# Antibody variants against a strand surface of lipoate–protein ligase

The surface covered by this antibody Fv lies mainly on the β-strands of a lipoate–protein ligase from Sulfolobaceae. It presents a small patch of aliphatic side chains, exposed backbone groups, and charged residues of both signs.

Target sequence: MDVFKVNLMLCEKVFRSKQGKTVILRVYFDGKIEKVEITGDFFADEKDLEMLEKYLRDLKIPKIEIIGFDPEEILEKIKDCL

Starting Fv: VH: QVQLQESGPGLVKPSETLSLTCTVSGFSISSDLVHWVRQAPGKGLEWLGVILSVENPIYNTPFTSRLTISVDTSKNQFSLKLSSVTAADTAVYYCARERDAILDHWGQGTLVTVSS VL: EIVLTQSPDFQSVTPKEKVTITCRASQSVDSLLHWYQQKPDQSPKLLIKHATTLESGIPSRFSGSGSGTDFTLTINSLEAEDAATYYCQQSYKEPLTFGQGTKLEIK

Modelled complex:
């Protein structure tokens, strides 16, 4: 239980989206992307955000719209973690 | 070597427009943002606004009717205009570079006094 | 608007003592809380970024801690050159806001 919680490597990117919203991106690694977490001062439907986070583990963008940032901005930042 | 330098008149008469320029170098204005912040003598720091793109400024609420922030990308220059000034607008005015949501480099500041 | 409340407003400190300054945010700012030092007639100087990360060139006697709403700046062995006003600042949500400042003087 506790061992795998402390073994993940973290890449954190903080930026202001082109739409002016603060976006906090946390990418967790254990040999591969294990989790993507997106928070900040934007608005998103919880299920849409979870879908985006899931697709981003494979560096893919689903067909969704989020108010506050373009999903492609996230993908570019994730690539800076790799 | 990131540099920001404020310039403009040090004395402005009440009811007139305060006009300042911030000249920047050492970073790309396409990737980093420039904010304006002021500080009245003996007081704390007050955020004025930021410009996201030529047509997209964001202003602190008390200033929305009086403040204009603009950028000339060909000159690496940012401008601040504050109309209808009073003695309450006497302050040191700073421009500052934002990268990664941090104001990490600041100009030296320029004092503007509003006085008859 | 996110209000940042610093404590104390003022402190007179003997050299080599430990100094702790706190900053409380009215709502969570995650890790987007930064600390600045300002000496008379100078612009603010970044000390700590993202709550805990020491800016390059800043002495290691400075450290930051906290997340969410409660943050602390620590100076582990105060030096005479550390006499200044210290500000916390959040960049989580516009408008960007600053704490009211903490003035440190040397006894």
């Amino acid at each position: 239980m506790d061992v795998f919680k402390v073994n993940l490597m973290l890449c954190e990117k903080v930026f202001r989206s082109k739409q002016g919203k603060t976006v906090i991106l946390r990418v967790y690694f254990d040999g591969k992307i294990e989790k993507v977490e997106i928070t900040g001062d934007f608005f998103a439907d919880e299920k849409d955000l979870e879908m985006l986070e899931k697709y981003l583990r494979d560096l893919k963008i689903p067909k969704i719209e989020i108010i506050g940032f373009d999903p492609e901005e996230i993908l570019e930042k994730i690539k800076d973690c790799l | 070597q990131v540099q920001l330098q404020e310039s403009g008149p040090g004395l402005v008469k009440p009811s007139e427009t305060l006009s300042l320029t911030c000249t920047v170098s050492g970073f790309s204005i396409s990737s980093d943002l420039v904010h304006w912040v002021r500080q009245a003598p003996g007081k704390g720091l007050e955020w004025l606004g930021v410009i996201l793109s030529v047509e997209n400024p964001i202003y602190n609420t008390p200033f929305t009717s009086r403040l204009t922030i603009s950028v000339d990308t060909s000159k690496n220059q940012f401008s601040l205009k504050l109309s209808s000034v009073t003695a309450a607008d006497t302050a040191v005015y700073y421009c500052a570079r934002e990268r990664d949501a941090i104001l990490d480099h600041w100009g030296q500041g320029t004092l503007v006094t509003v006085s008859s | 608007e996110i209000v940042l409340t610093q404590s104390p407003d003022f402190q007179s400190v003997t050299p080599k003592e430990k100094v702790t300054i706190t900053c409380r945010a009215s709502q969570s700012v995650d890790s987007l809380l930064h600390w600045y030092q300002q000496k008379p007639d100078q612009s603010p100087k970044l000390l700590i970024k993202h709550a805990t990360t020491l800016e390059s060139g800043i002495p290691s006697r400075f450290s930051g801690s906290g997340s969410g709403t409660d943050f602390t700046l620590t100076i582990n062995s105060l030096e005479a050159e550390d006499a200044a006003t210290y500000y916390c600042q959040q960049s989580y949500k516009e408008p960007l806001t600053f704490g009211q400042g903490t003035k440190l003087e040397i006894k």

All structures and outcomes here are computational predictions, with no binding measured. Residues are numbered sequentially along each chain, not by an antibody scheme, and those of the antibody are labelled heavy or light.

In the starting complex, the light chain covers target V14, T22, I24 and G40, while both chains meet at target R16. Each variant is compared with the parent, the best design up to that point.

## The light-chain footprint and the target loop

The first variant combines light D30T in CDR-L1 with light Y92H in CDR-L3, and predicted affinity falls sharply. In the parent, light D30 rests against target I24 and forms a salt bridge with R26. Light Y92 lies over target I24 and G40 and hydrogen bonds to T22 and the G40 backbone. The variant cannot be placed reliably on the target, and the effects of its two substitutions cannot be separated.

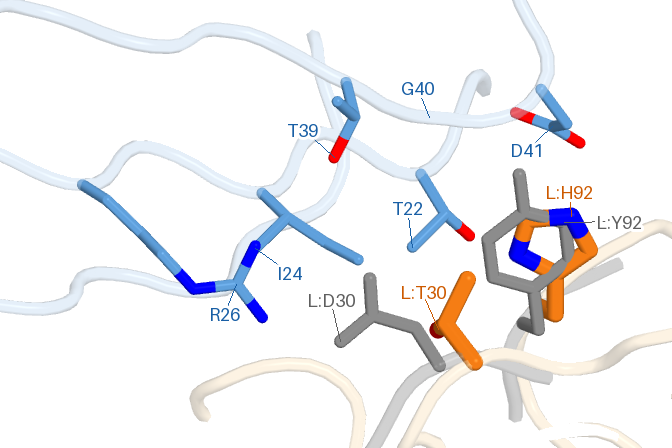
Light D30T and Y92H near target T22, I24, R26 and G40, with old side chains in gray, new ones in orange and target residues in blue. These views use one predicted model apiece and draw its polar contacts as dashes; a bond that most other predictions lack is treated as absent in the text.

With heavy L52G in CDR-H2, computed binding goes down. The leucine sits against target G20, where the absence of a side chain allows a close approach to the backbone. The variant's position is uncertain, but a glycine facing a glycine would probably leave a gap.

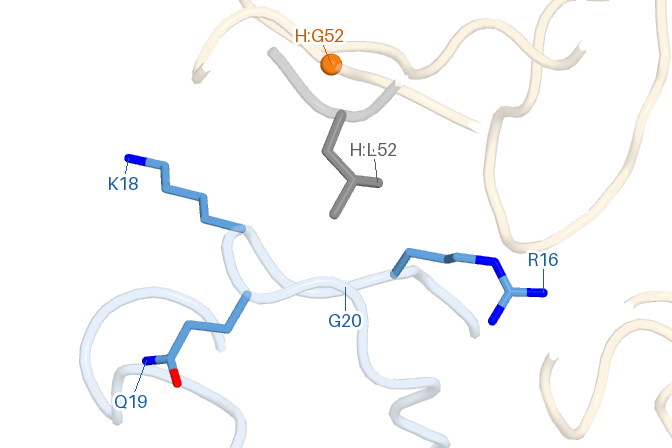
Heavy L52G beside target R16, K18, Q19 and G20.

Light Y92D alone is predicted to weaken binding greatly. No dependable arrangement of the complex emerges, so the explanation rests on the parent. Aspartate is probably too short to replace the tyrosine's hydrogen bond to target G40, and it puts a charge where an aromatic ring covers target I24.

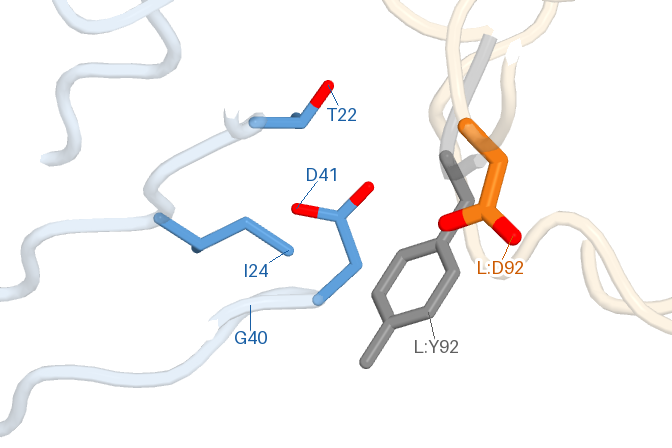
Light Y92D with target T22, I24, G40 and D41.

Light H50P, in CDR-L2, leaves predicted affinity essentially unchanged. The histidine's contact with target V14 disappears, while light K93 gains one with target D41. Either the histidine contributes little or the two changes offset each other. The starting design remains the parent.

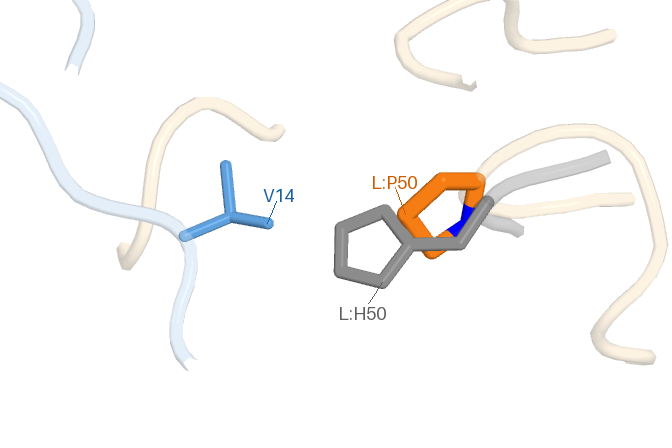
Light H50P next to target V14.

## CDR-H1 and CDR-L1 along the strands

Heavy L33F, in CDR-H1, is predicted to boost binding. Both residues lie against target R16, so the difference seems to be in the quality of the contact. A flat aromatic ring suits arginine, offering broad packing and a possible cation–π interaction. This variant becomes the parent.

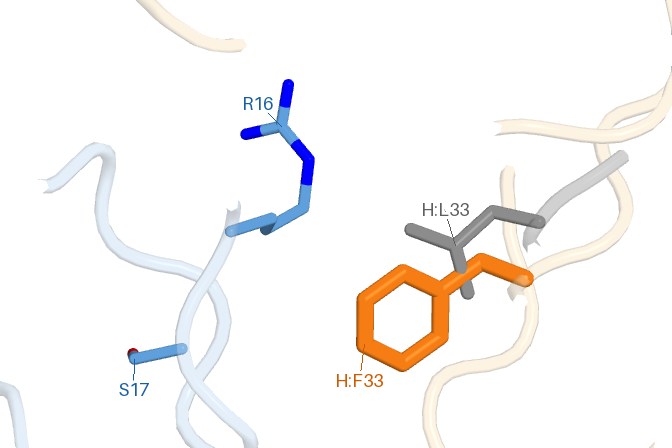
Heavy L33F alongside target R16 and S17.

Predicted affinity rises with light S31R in CDR-L1. The serine has no persistent partner on the target, whereas the longer arginine reaches target E12 and forms a salt bridge. Its positive charge may also ease repulsion between that glutamate and light D30, which lie close together in the starting design. The substitution is carried forward.

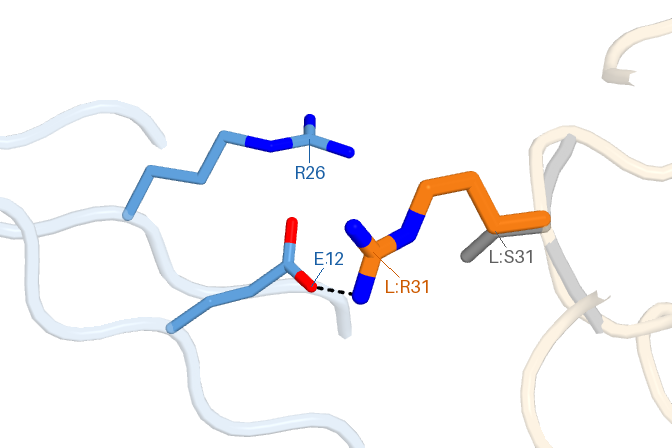
Light S31R with target E12 and R26.

The variant with light L32V, at the adjacent position, is expected to be a stronger binder. In the parent, the leucine touches target V14, T22 and I24. Valine keeps V14 and I24, and light R31 now nestles against target E12. The shorter hydrophobic side chain plausibly lets the loop settle closer to the strands, and it is retained.

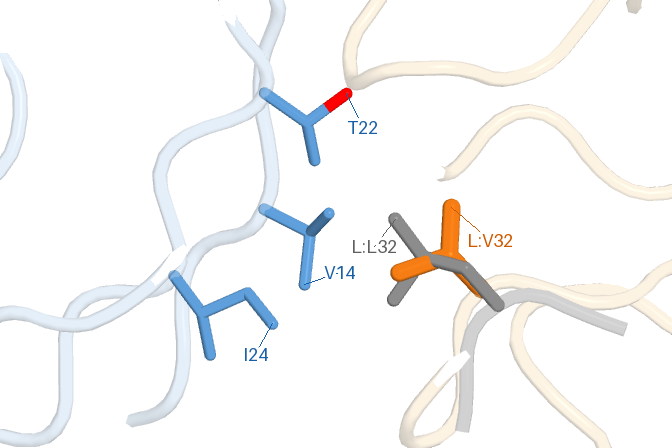
Light L32V facing target V14, T22 and I24.

## CDR-L3 and the aliphatic patch

Light S91E, in CDR-L3, is predicted to diminish binding. The serine takes part in backbone hydrogen bonds with target R16 and T22. With glutamate, the Fv binds in a different orientation, and the new side chain pairs with target K60. A long, charged residue probably does not fit the original arrangement, and the new salt bridge appears not to compensate.

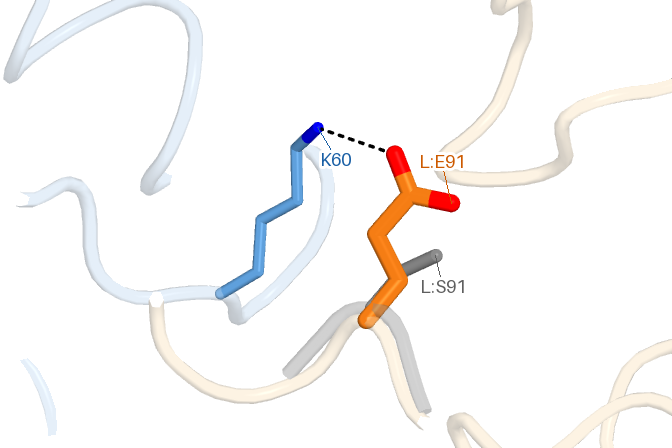
Light S91E and target K60, with the parent superimposed on the new pose.

Computed binding goes down steeply with light V32T. Valine fits against target V14 and I24, but threonine only grazes V14 and T22. Also lost are the packing of heavy L52 against target G20, that of light R31 against target E12, and the hydrogen bond from light Y92 to target G40. Since valine and threonine are nearly the same shape, the likely cause is a hydroxyl group in a nonpolar site.

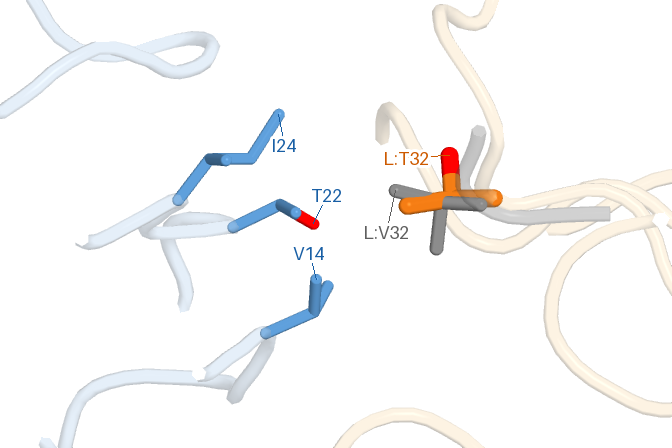
Light V32T opposite target V14, T22 and I24.

Light E94Q, in CDR-L3, is expected to give a much weaker binder. The glutamate forms a salt bridge with target R16, whereas the neutral glutamine finds no lasting contact. The Fv shifts, and heavy L52 and light R31 lose their packing against target G20 and E12, respectively. In this parent, the negative charge seems to help hold the antibody in register.

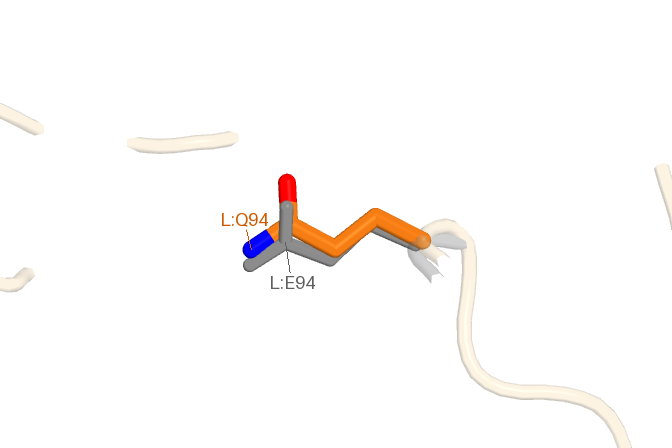
Light E94Q with the parent overlaid on the new pose and no target residue near enough to show.

## CDR-H2 at the edge of the interface

Heavy I58N, in CDR-H2, makes no appreciable difference to computed binding. Neither residue engages the target consistently. Elsewhere, light E94 gains packing against target R16 while light S91 loses its backbone hydrogen bond to the same residue. The parent is unchanged.

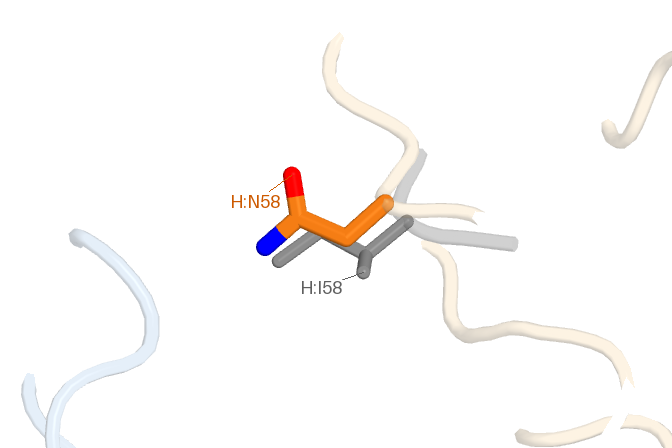
Heavy I58N, with no target residue close enough to draw.

When heavy V50I and heavy I58N are made together, predicted affinity rises. The asparagine still has no stable contact, and the isoleucine, one carbon larger than valine, just brushes target R16. Light R31 gains contact with target V14, while light E94 loses its salt bridge to target R16, so that bridge appears dispensable in this setting. The neutral result for heavy I58N alone points toward heavy V50I or the combination, but the contacts do not clearly explain the gain. Both substitutions pass into the parent.

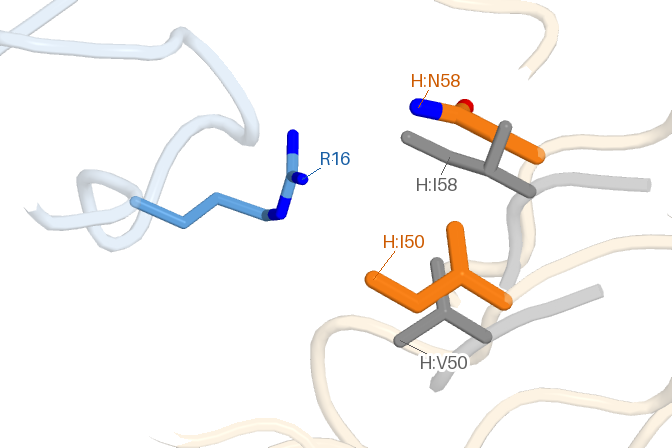
Heavy V50I and I58N shown with target R16.

## Around the target's basic residues

Light D30I in CDR-L1, together with light L96V in CDR-L3, is predicted to weaken binding. Isoleucine keeps the contact with target I24 but cannot pair with R26, and valine gives up the leucine's marginal contact with target R16. Light Y92 gains packing against target T22 and D41, but light R31 loses its packing against target E12 and V14, and light V32 parts from target I24. The missing salt bridge is a plausible cause, although either substitution could contribute.

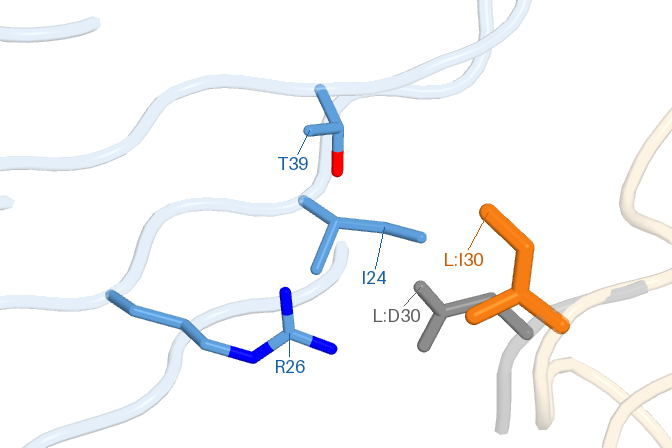
Light D30I near target I24, R26 and T39.

Predicted affinity falls a long way with heavy D100K in CDR-H3. In the current parent, the aspartate forms a salt bridge with target K77. The variant has no well-defined placement, but reversing the charge would be expected to turn that attraction into repulsion.

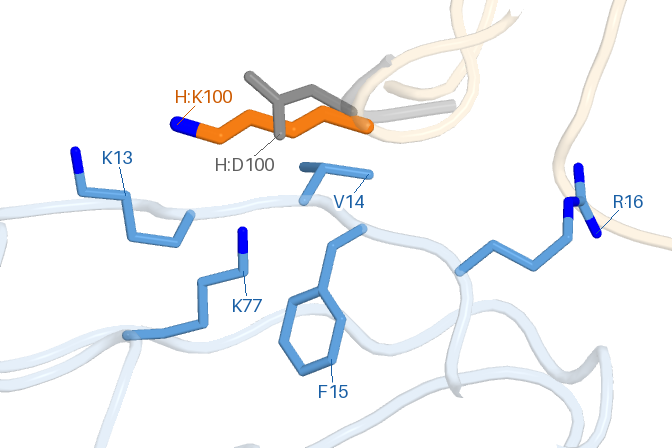
Heavy D100K laid onto the parent's pose, among target K13, V14, F15, R16 and K77.

The heavy F33W variant is expected to be a weaker binder. Tryptophan still lies against target R16, but heavy D100 loses its salt bridge to target K77 and light R31 loses contact with target V14. The larger ring may displace the Fv enough to disturb these distant contacts. Alongside the leucine result, this suggests a site that prefers an aromatic ring of limited size.

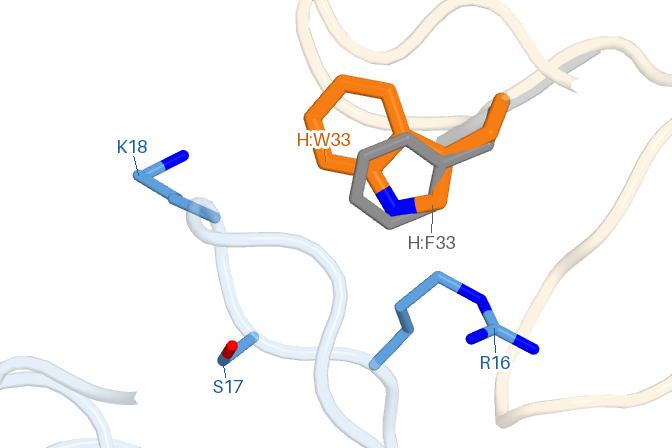
Heavy F33W beside target R16, S17 and K18.

With light D30S, computed binding goes down. Serine only skims target I24 and forms no salt bridge with R26. Light Y92 gains contact with target D41, but heavy D100 no longer pairs with target K77 and light R31 leaves target V14. Every variant lacking light D30 fares worse than its parent, and this single substitution supports a role for its charge.

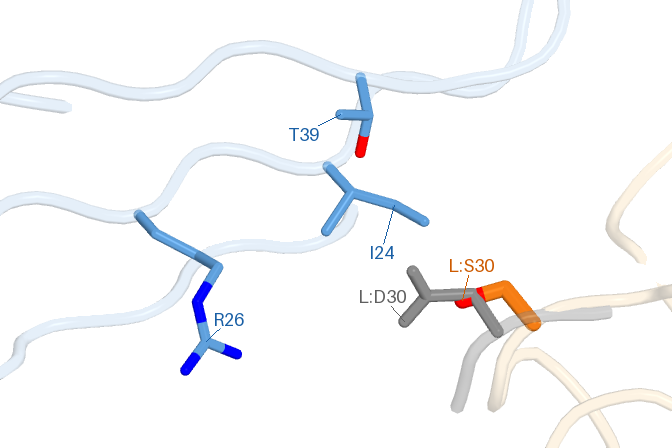
Light D30S with target I24, R26 and T39.

## The interface as a whole

The best design carries heavy L33F, V50I and I58N with light S31R and L32V. It is expected to be a much stronger binder than the starting Fv, and its interface is modelled with confidence.

Final Fv: VH: QVQLQESGPGLVKPSETLSLTCTVSGFSISSDFVHWVRQAPGKGLEWLGIILSVENPNYNTPFTSRLTISVDTSKNQFSLKLSSVTAADTAVYYCARERDAILDHWGQGTLVTVSS VL: EIVLTQSPDFQSVTPKEKVTITCRASQSVDRVLHWYQQKPDQSPKLLIKHATTLESGIPSRFSGSGSGTDFTLTINSLEAEDAATYYCQQSYKEPLTFGQGTKLEIK

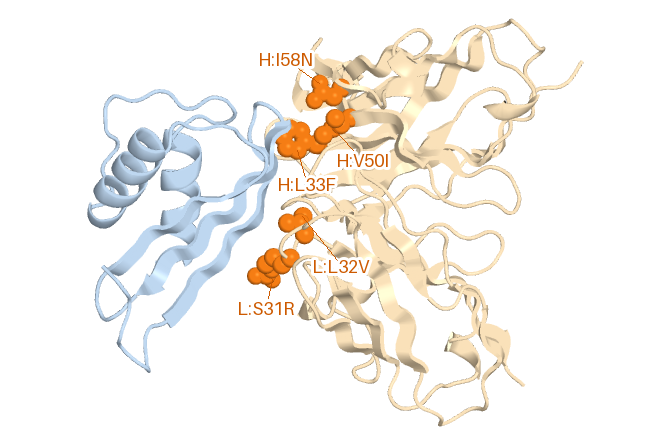
The whole final complex, with the target in pale blue, the Fv in pale orange and side chains that differ from the start as orange spheres.

Over target V14, I24 and G40, the predictions favor a compact hydrophobic residue at light 32 and tyrosine at light 92, with a small serine at light 91 preserving backbone hydrogen bonding to target T22. Target R16 is best met by phenylalanine at heavy 33, alongside heavy E98, which is never varied, and target G20 by leucine at heavy 52. Isoleucine at heavy 50 and asparagine at heavy 58 are favored as a pair.

Around these contacts, the predictions favor complementary charges: light D30 for target R26, light R31 for target E12 and heavy D100 for target K77. Glutamate is also preferred to glutamine at light 94, although its salt bridge is absent from the final complex. The changes to avoid, on this computed evidence, are a polar residue at light 32, an acid at light 91 or 92, glycine at heavy 52, an oversized ring at heavy 33, and removal or reversal of the paired charges.